# Fitting a minibinder to a TetR/AcrR regulator

The target is the C-terminal domain-containing protein of a TetR/AcrR family transcriptional regulator from Bradyrhizobium, and the sequence here may be just one domain of it. The site is mostly helical, with hydrophobic side chains bordered by charged ones.

Target: MFRKYRFRDRLEALIRRHLEVFVSDTDLCRLFIAEVRGASDYEGSAIREMNRRYTSVLIRIVKDAVKTGEVRPDVNPKLLRDVLFGAIEHLAWRYVNGRGQLRVAQTARELAAMLAIGICVDG

Starting binder, 66 residues: MSEEAKYILKNLFTKEGKELLEKFYEESRKEYKELKKAGDLEKANKVRRELDSLFEEVWDKLEKRV

Folding the sequences together gives this model.
């Protein structure tokens, strides 16, 4: 009844949740992203706190997957974090500025698949 | 947190609240840069902390609605 999710499924869920928040209110998320991008002389602390919470989840997912042999132990978790959240922010920015539809579920699935192919143990 | 920031959060999902948030952000950022330039780092950091706290609450409210 109670089961553990695989690395890719857990990564997809994290990405989906993050994107769901970004698309929930374009006006507020535009301001949130502006605060991040306008912090050239300091990092926006709100984005730092948000990233800290989501990074903690990501690091747990990666560590679990390294223990099971799903993910290579030499993966750089800070680089993975920056790639993942950079991509999410960019996709959100395009959406909040009216650059078409953001298919949250499909995008989360495809991004998780792309990253999993790049970091999982090859057969 | 200031009374202005509390009012913004109470009204966050209204047109007025969003306009006030944008104004608060712009004014806070200008004040921060001016205080840093003047060398008043204690006041600059206080302005930064309040702005940061407000946007942390904004994200929290967005997450709770999803």
């Amino acid at each position: 009844m109670f089961r553990k999710y695989r690395f890719r499924d857990r990564l997809e869920a994290l990405i989906r949740r993050h994107l769901e928040v970004f698309v929930s209110d374009t006006d507020l998320c535009r301001l949130f992203i502006a605060e991040v991008r306008g912090a050239s002389d300091y990092e926006g602390s709100a984005i730092r706190e948000m990233n800290r919470r989501y990074t903690s989840v990501l690091i747990r997912i990666v560590k679990d997957a390294v223990k099971t042999g799903e993910v290579r132990p030499d993966v750089n978790p800070k680089l993975l974090r920056d790639v993942l959240f950079g991509a999410i922010e960019h996709l959100a920015w395009r959406y909040v500025n009216g650059r078409g539809q953001l298919r949250v579920a499909q995008t989360a699935r495809e991004l998780a698949a792309m990253l999993a192919i790049g970091i999982c143990v090859d057969g | 947190m200031s009374e202005e920031a509390k009012y913004i959060l109470k009204n966050l999902f209204t047109k007025e609240g969003k306009e006030l948030l944008e104004k608060f952000y712009e004014e806070s950022r200008k004040e921060y840069k001016e205080l840093k330039k003047a060398g008043d780092l204690e006041k600059a950091n206080k302005v930064r902390r309040e702005l940061d706290s407000l946007f942390e609450e904004v994200w929290d409210k967005l997450e709770k609605r999803v």

Every structure, and every gain, loss or lack of change, is estimated by computation rather than measured. Edits always refer to the binder, and each mutant is compared with the parent sequence, the best design up to that point.

## Helix 2 and the acidic rim

Q: Binder Tyr25 hydrogen-bonds to the backbone of target Ala34 and rests against Glu35. What does Y25F do?

A: Predicted binding is weaker. Phe25 has no hydroxyl and only grazes target Leu31 and Glu35, while binder Phe55 loses Leu31. Looser packing may be the cost in this setting.

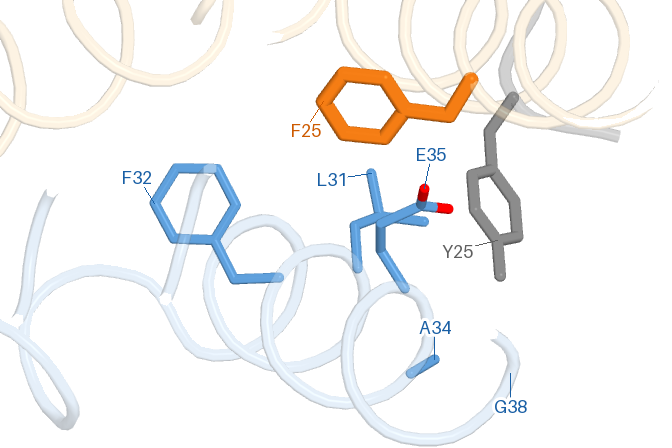
Y25F near target Leu31, Ala34 and Glu35, with the old side chain gray, the new one orange and target residues blue. In every panel, a dashed line is a polar contact in that particular model; a bond that most other predictions lack is treated as absent in the text.

Q: Binder Lys36 forms a salt bridge with target Asp41. How does K36R compare?

A: Predicted affinity is about the same, so the starting design remains the parent sequence. Arg36 hardly reaches Asp41, suggesting that this bridge contributes little.

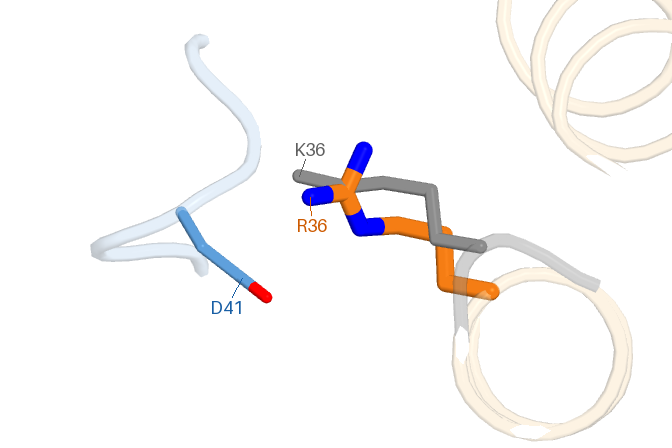
K36R beside target Asp41.

## Helix 3 and the hydrophobic center

Q: Binder Asp52 lies by target Glu35 and Ser45, Glu56 against Glu49, and Leu62 against Leu28. Binder Glu63 bonds to target Arg17, Arg53 and Tyr54. What follows from D52S, E56Q, L62G and E63L?

A: Predicted binding is much weaker. Leu63 gives up the bonds to Arg53 and Tyr54, and Gly62 leaves Leu28. Glycine also tends to destabilize helices, though these effects cannot be separated here.

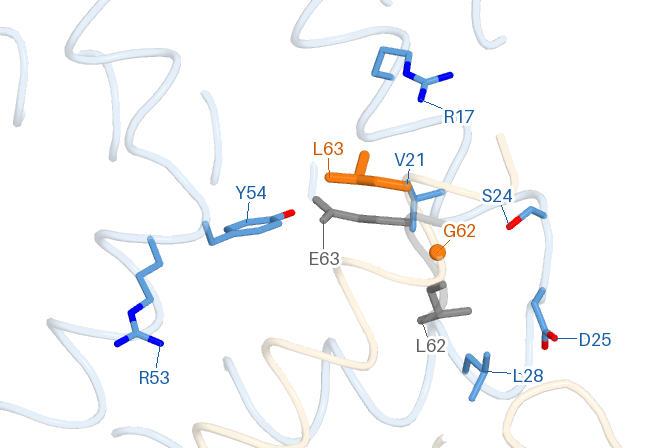
E63L and L62G near target Arg17, Leu28, Arg53 and Tyr54.

Q: Binder Tyr7 and Glu26 have no steady target contact, Phe55 meets target Leu31, Phe32 and Glu35, and Glu56 meets Glu49. What about Y7W, E26Y, F55M and E56L?

A: Predicted affinity is higher, and this mutant becomes the parent sequence. Tyr26 reaches target Leu31, Met55 keeps Leu31 and Phe32, and Leu56 covers Ala46 and Glu49. Trp7 stays off the interface. Added hydrophobic contact and one less acid beside Glu49 plausibly help, but no single edit can take the credit.

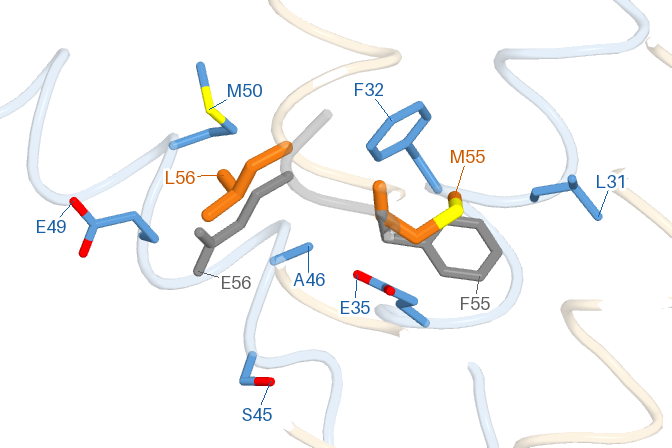
F55M and E56L among target Leu31, Phe32, Ala46 and Glu49.

Q: Binder Arg29 now hydrogen-bonds to target Ser40 and leans on Tyr42. What happens when R29E reverses its charge?

A: There is little change in predicted binding, and the edit is dropped. Glu29 sits near the like charge of target Glu35, but binder Arg48 gains a salt bridge to Glu35, which may compensate.

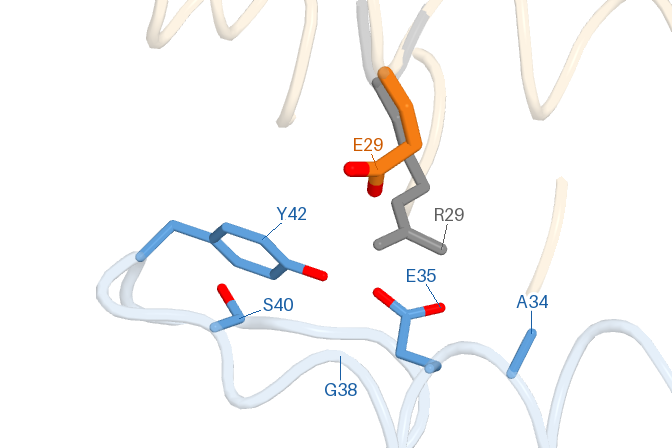
R29E near target Glu35, Ser40 and Tyr42.

Q: Binder Glu22 and Tyr25 touch target Leu31. Binder Trp59 nestles among target His18, Val21, Phe22, Phe32, Met50 and Tyr54, and both it and binder Glu63 hydrogen-bond to Tyr54. How do E22A, Y25F, W59F and E63F fare?

A: Predicted affinity is lower. Ala22 and Phe25 keep Leu31, but Phe59 no longer reaches target His18, Val21, Phe22 or Tyr54, and the hydrogen bonds to Tyr54 vanish. An underfilled pocket is a likely contributor.

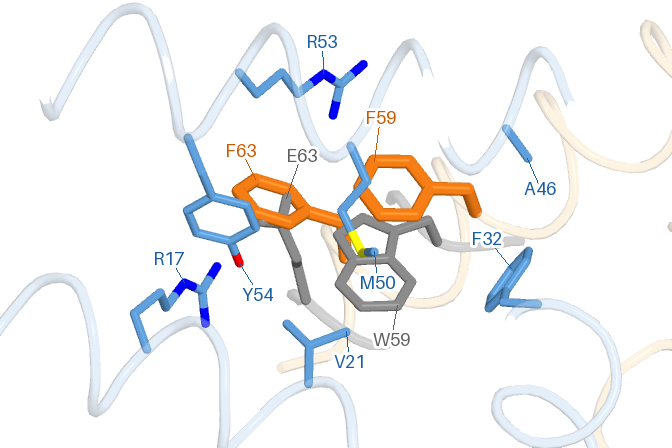
W59F and E63F among target Val21, Phe32, Met50 and Tyr54.

Q: Binder Tyr32 and Leu51 rest on target Tyr42, Leu62 on Val21 and Leu28, and Val66 on Arg17, Glu20 and Val21. What comes of Y32M, L51V, L62M and V66Y?

A: This mutant has weaker predicted binding. Met62 adds target Phe32, but Met32 and Val51 lose Tyr42, and Tyr66 packs against Ser24 instead of its former partners. The losses probably outweigh the gain.

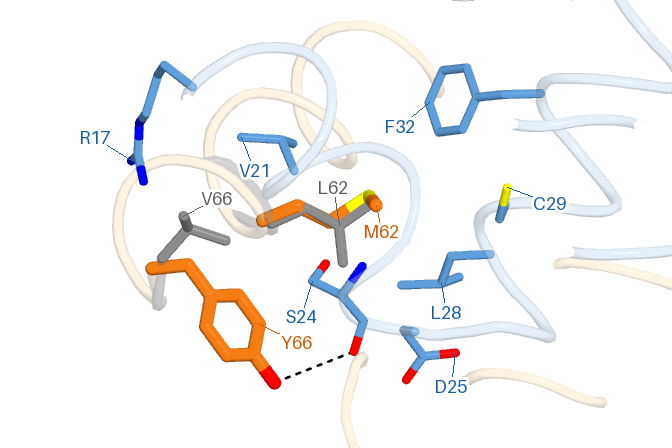
L62M and V66Y near target Val21, Ser24, Leu28 and Phe32.

## The Tyr42 and Ser45 edge

Q: Binder Asp52 hydrogen-bonds to target Tyr42 and Ser45 while sitting close to acidic Glu35. What does D52I do?

A: Predicted affinity holds level, and Asp52 stays. Ile52 lies against target Ser45 and Ala46. New packing and relief from repulsion may balance the lost hydrogen bonds.

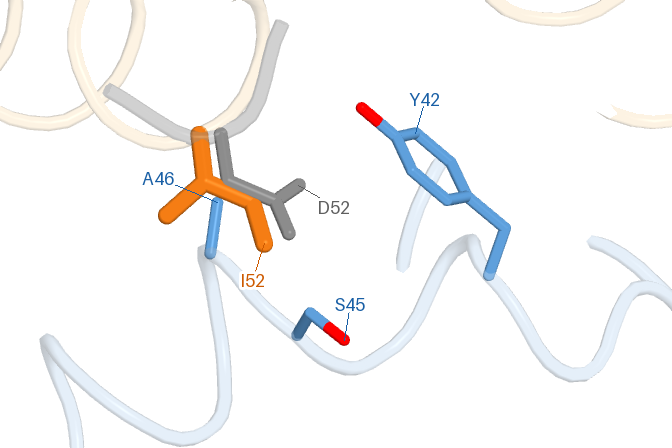
D52I beside target Tyr42, Ser45 and Ala46.

Q: Binder Lys36 grazes target Asp41, Leu51 touches Tyr42, and Leu56 covers Ala46 and Glu49. Binder Arg48 meets target Tyr42, Glu43 and Ser45, close to the target's own Arg48. What is the effect of K36H, R48L, L51K and L56F?

A: Predicted binding is far weaker. The mutant cannot be placed on the target with confidence, so there are no reliable contacts to explain the drop.

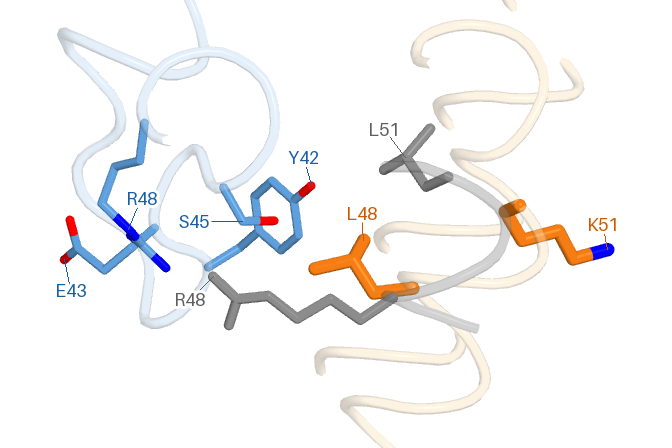
R48L and L51K, laid onto the parent sequence's pose, near target Tyr42, Glu43, Ser45 and Arg48.

Q: Binder Leu21 and Glu22 touch target Leu31, binder Arg48 lies along Tyr42, and Trp59 fills the pocket by Tyr54. What do L21Y, E22I, R48Y and W59L give?

A: They give lower predicted affinity. Tyr21 adds target Leu28 and Tyr48 bonds to Glu35, but Ile22 makes only light contact and Leu59 retains just Phe32 and Met50. Shrinking the tryptophan is again a reasonable suspect.

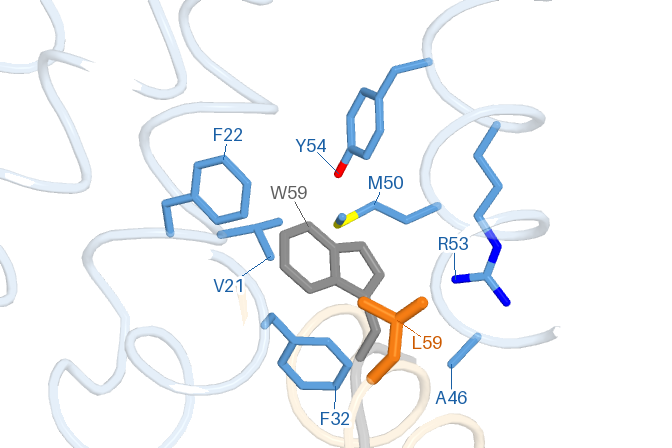
W59L among target Phe22, Phe32, Met50 and Tyr54.

## Around Leu28 and Val21

Q: Binder Leu51 contacts target Tyr42, Met55 covers Leu31 and Phe32, Leu62 covers Val21 and Leu28, and Glu63 bonds to Tyr54. What happens with L51F, M55L, L62E and E63H?

A: Predicted affinity falls sharply. Phe51 loses contact, Leu55 moves to target Glu35 and Ile47, and His63 touches Tyr54 without the bond. Glu62 bonds to target Ser24 but brings negative charge beside Asp25 and hydrophobic Leu28, probably a poor match.

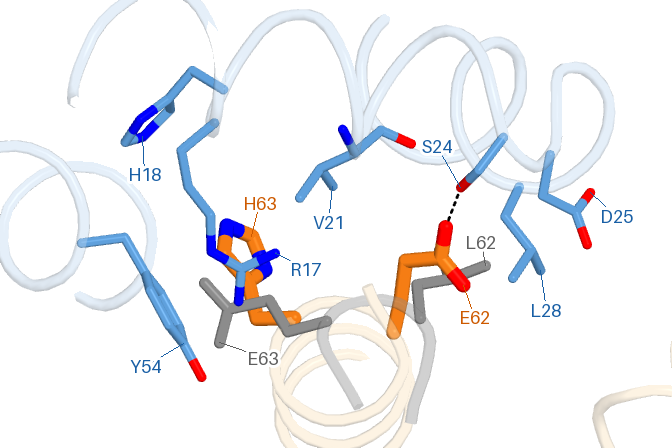
L62E and E63H near target Ser24, Asp25, Leu28 and Tyr54.

Q: Binder Leu21 sits against target Leu31. What does L21F do on its own?

A: Predicted binding is stronger, and the edit joins the parent sequence. Phe21 spans target Leu28 and Leu31, so the larger ring likely covers this hydrophobic patch better. Nearby contacts rearrange too, with binder Arg48 gaining a salt bridge to target Glu35.

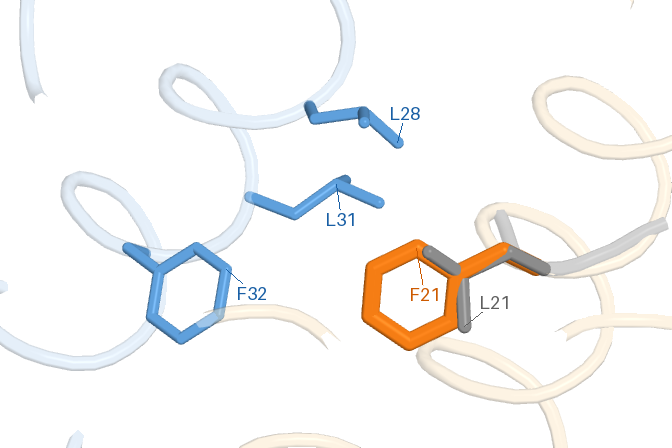
L21F beside target Leu28, Leu31 and Phe32.

Q: Binder Leu12 rests on target Leu28, Tyr32 brushes Asp41, and Arg65 brushes Asp25. Binder Glu63 meets target Arg17, Val21 and Tyr54. How do L12Q, Y32E, E63D and R65Y compare?

A: Predicted affinity is lower. Asp63 gains a salt bridge to Arg17 but loses Tyr54, while Glu32 and Tyr65 have no steady contact. Gln12 scarcely meets Leu28, and binder Leu62 leaves it, so poorer coverage of that leucine may contribute.

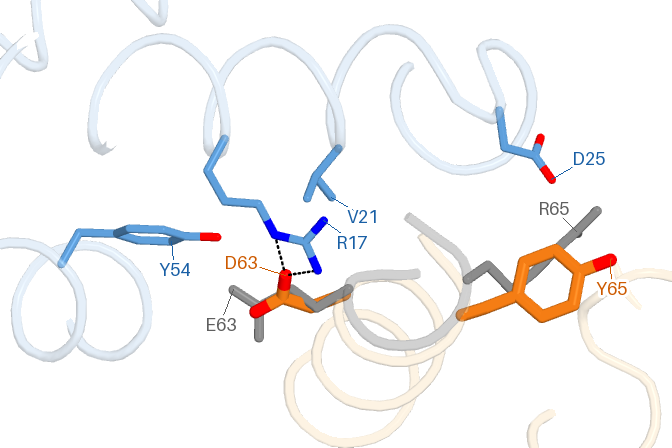
E63D and R65Y near target Arg17, Asp25 and Tyr54.

Q: Binder Leu12 touches target Leu28, Glu22 and Tyr26 touch Leu31, and Glu63 bonds to Tyr54. What follows from L12F, E22R, Y26R and E63L?

A: Much weaker binding is predicted. The binder shifts position: Phe12 keeps Leu28 and Arg22 pairs with target Asp25, but neither arginine covers Leu31, and Leu63 cannot hydrogen-bond to Tyr54. The new salt bridge apparently does not repay these losses.

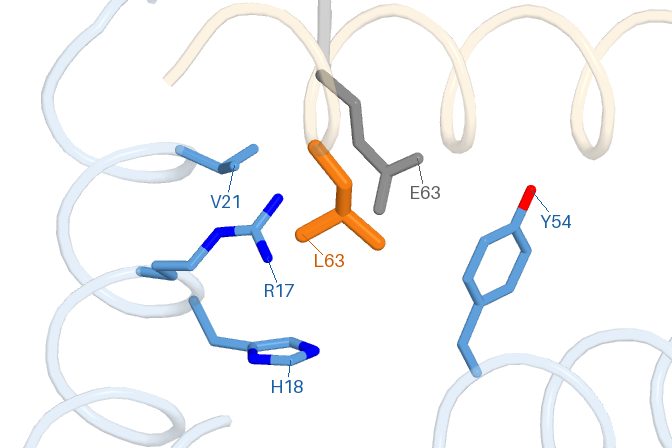
E63L among target Arg17, His18, Val21 and Tyr54.

Q: Binder Leu12 lies on target Leu28, Tyr26 on Leu31, and Val66 on Glu20 and Val21, while Arg29 skims Ala34, Glu35 and Gly38. What about L12W, Y26L, R29D and V66W?

A: Predicted affinity is far lower. Leu26 and Asp29 lose contact, and Trp66 moves to target Ser24. Trp12 keeps Leu28, but binder Phe13 and Lys18 leave it, perhaps displaced by the bulky ring.

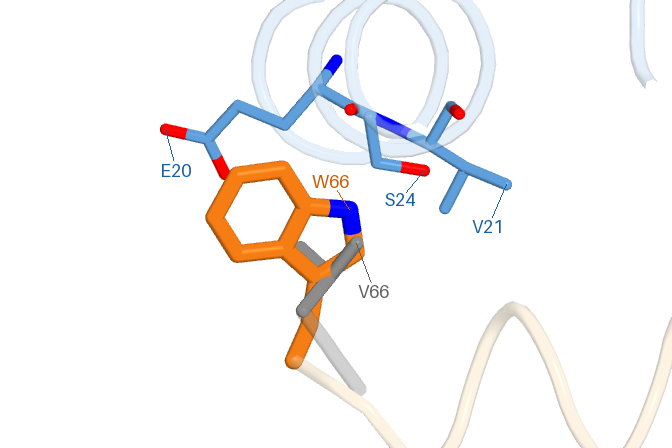
V66W near target Glu20, Val21 and Ser24.

Q: Binder Lys18 pairs with target Asp25 and touches Leu28, Glu22 meets Leu31, Arg29 skims Glu35, and Glu63 bonds to Arg17 and Tyr54. What do K18H, E22K, R29H and E63Q do?

A: Predicted binding weakens. His18 hydrogen-bonds to Asp25, Lys22 pairs with target Asp27, His29 stays marginal, and Gln63 keeps Tyr54 but loses Arg17. With gains and losses so mixed, the contacts offer no clear explanation.

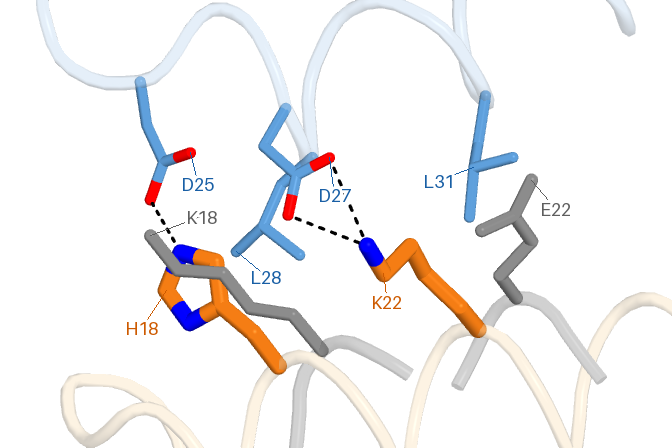
K18H and E22K near target Asp25, Asp27, Leu28 and Leu31.

## Helix 2 and the outer surface

Q: Binder Tyr25 now hydrogen-bonds to both the backbone and side chain of target Glu35. What does Y25F do in this parent sequence?

A: Predicted affinity is essentially unchanged, and Tyr25 stays. Phe25 lies against target Leu31, Ala34 and Glu35, whereas in the starting design it made only glancing contact. Better packing may now offset the missing hydroxyl, so an edit's effect can depend on its neighbors.

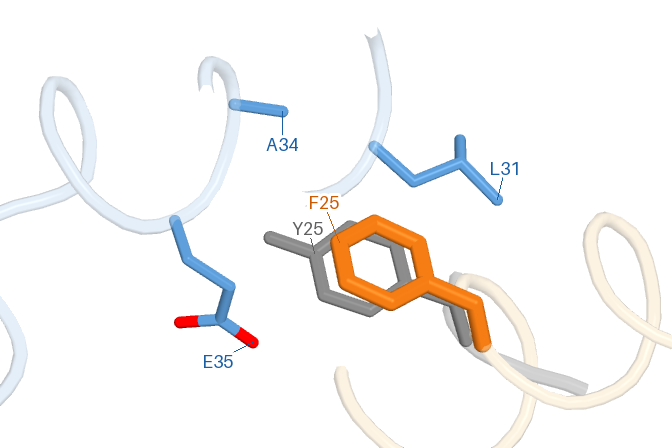
Y25F beside target Leu31, Ala34 and Glu35.

Q: Binder Lys33 has no steady contact with the target. What does K33E do?

A: Predicted binding is about as strong as before, and the edit is not kept. Glu33 also stays clear of the target, which probably explains the indifference to charge.

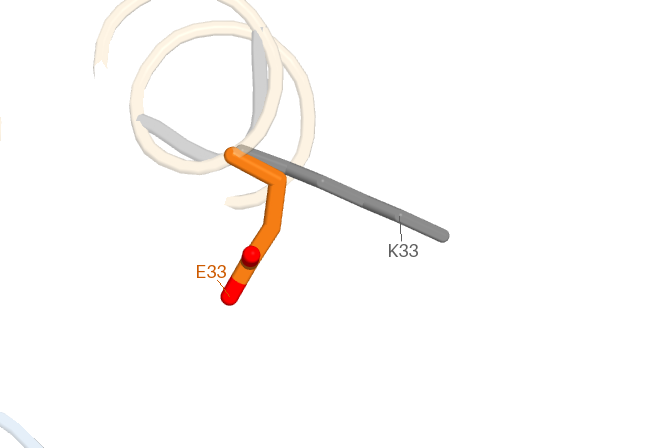
K33E, with no target residue close enough to be drawn.

Q: Binder Trp7, Glu27, Lys33 and Asn45 all lack steady target contacts. What comes of W7F, E27D, K33E and N45R?

A: The mutant has similar predicted affinity and is not carried forward. Glu33 finds a hydrogen bond to target Ser40, apparently worth little, and the others remain off the interface.

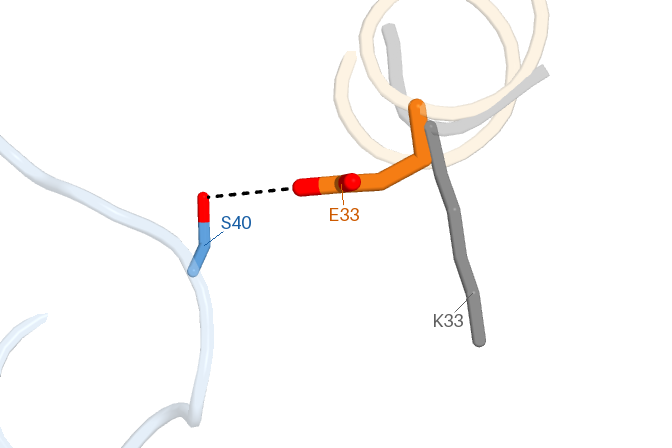
K33E beside target Ser40.

## What the target asks of a binder

The best design overall carries Y7W, L21F, E26Y, F55M and E56L. Its interface is modelled with confidence, and its predicted binding is stronger than that of the starting design.

Final binder: MSEEAKWILKNLFTKEGKELFEKFYYESRKEYKELKKAGDLEKANKVRRELDSLMLEVWDKLEKRV

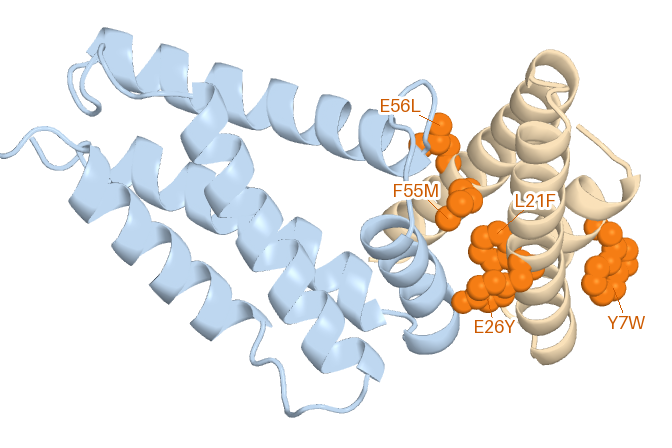
The whole final complex, with the target pale blue, the binder pale orange and side chains that differ from the start as orange spheres.

The predictions favor hydrophobic coverage of target Leu28, Leu31 and Phe32. The clearest evidence is binder Phe21, whose benefit appears as a single edit. Binder Tyr26, Met55 and Leu56 are supported as a group, with Leu56 extending the coverage to target Ala46. Binder Leu12, Phe13 and Leu62 complete the packing around target Leu28.

They also favor a large aromatic, Trp59, in the pocket by target Tyr54, with binder Glu63 hydrogen-bonding alongside and a compact Val66 against target Val21. Every mutant that replaces one of these has weaker predicted binding, although each carries other edits too. At the rim, binder Lys18, Arg48 and Asp60 pair with target Asp25, Glu35 and Arg53, while binder positions 29, 33, 36 and 52 tolerate the single edits tried.

With the same caution about grouped edits, the predictions argue against a smaller side chain at binder position 59, glycine or an acid at 62, a bulky aromatic at 66, and trading hydrophobic coverage of the target's leucines for salt bridges at the rim.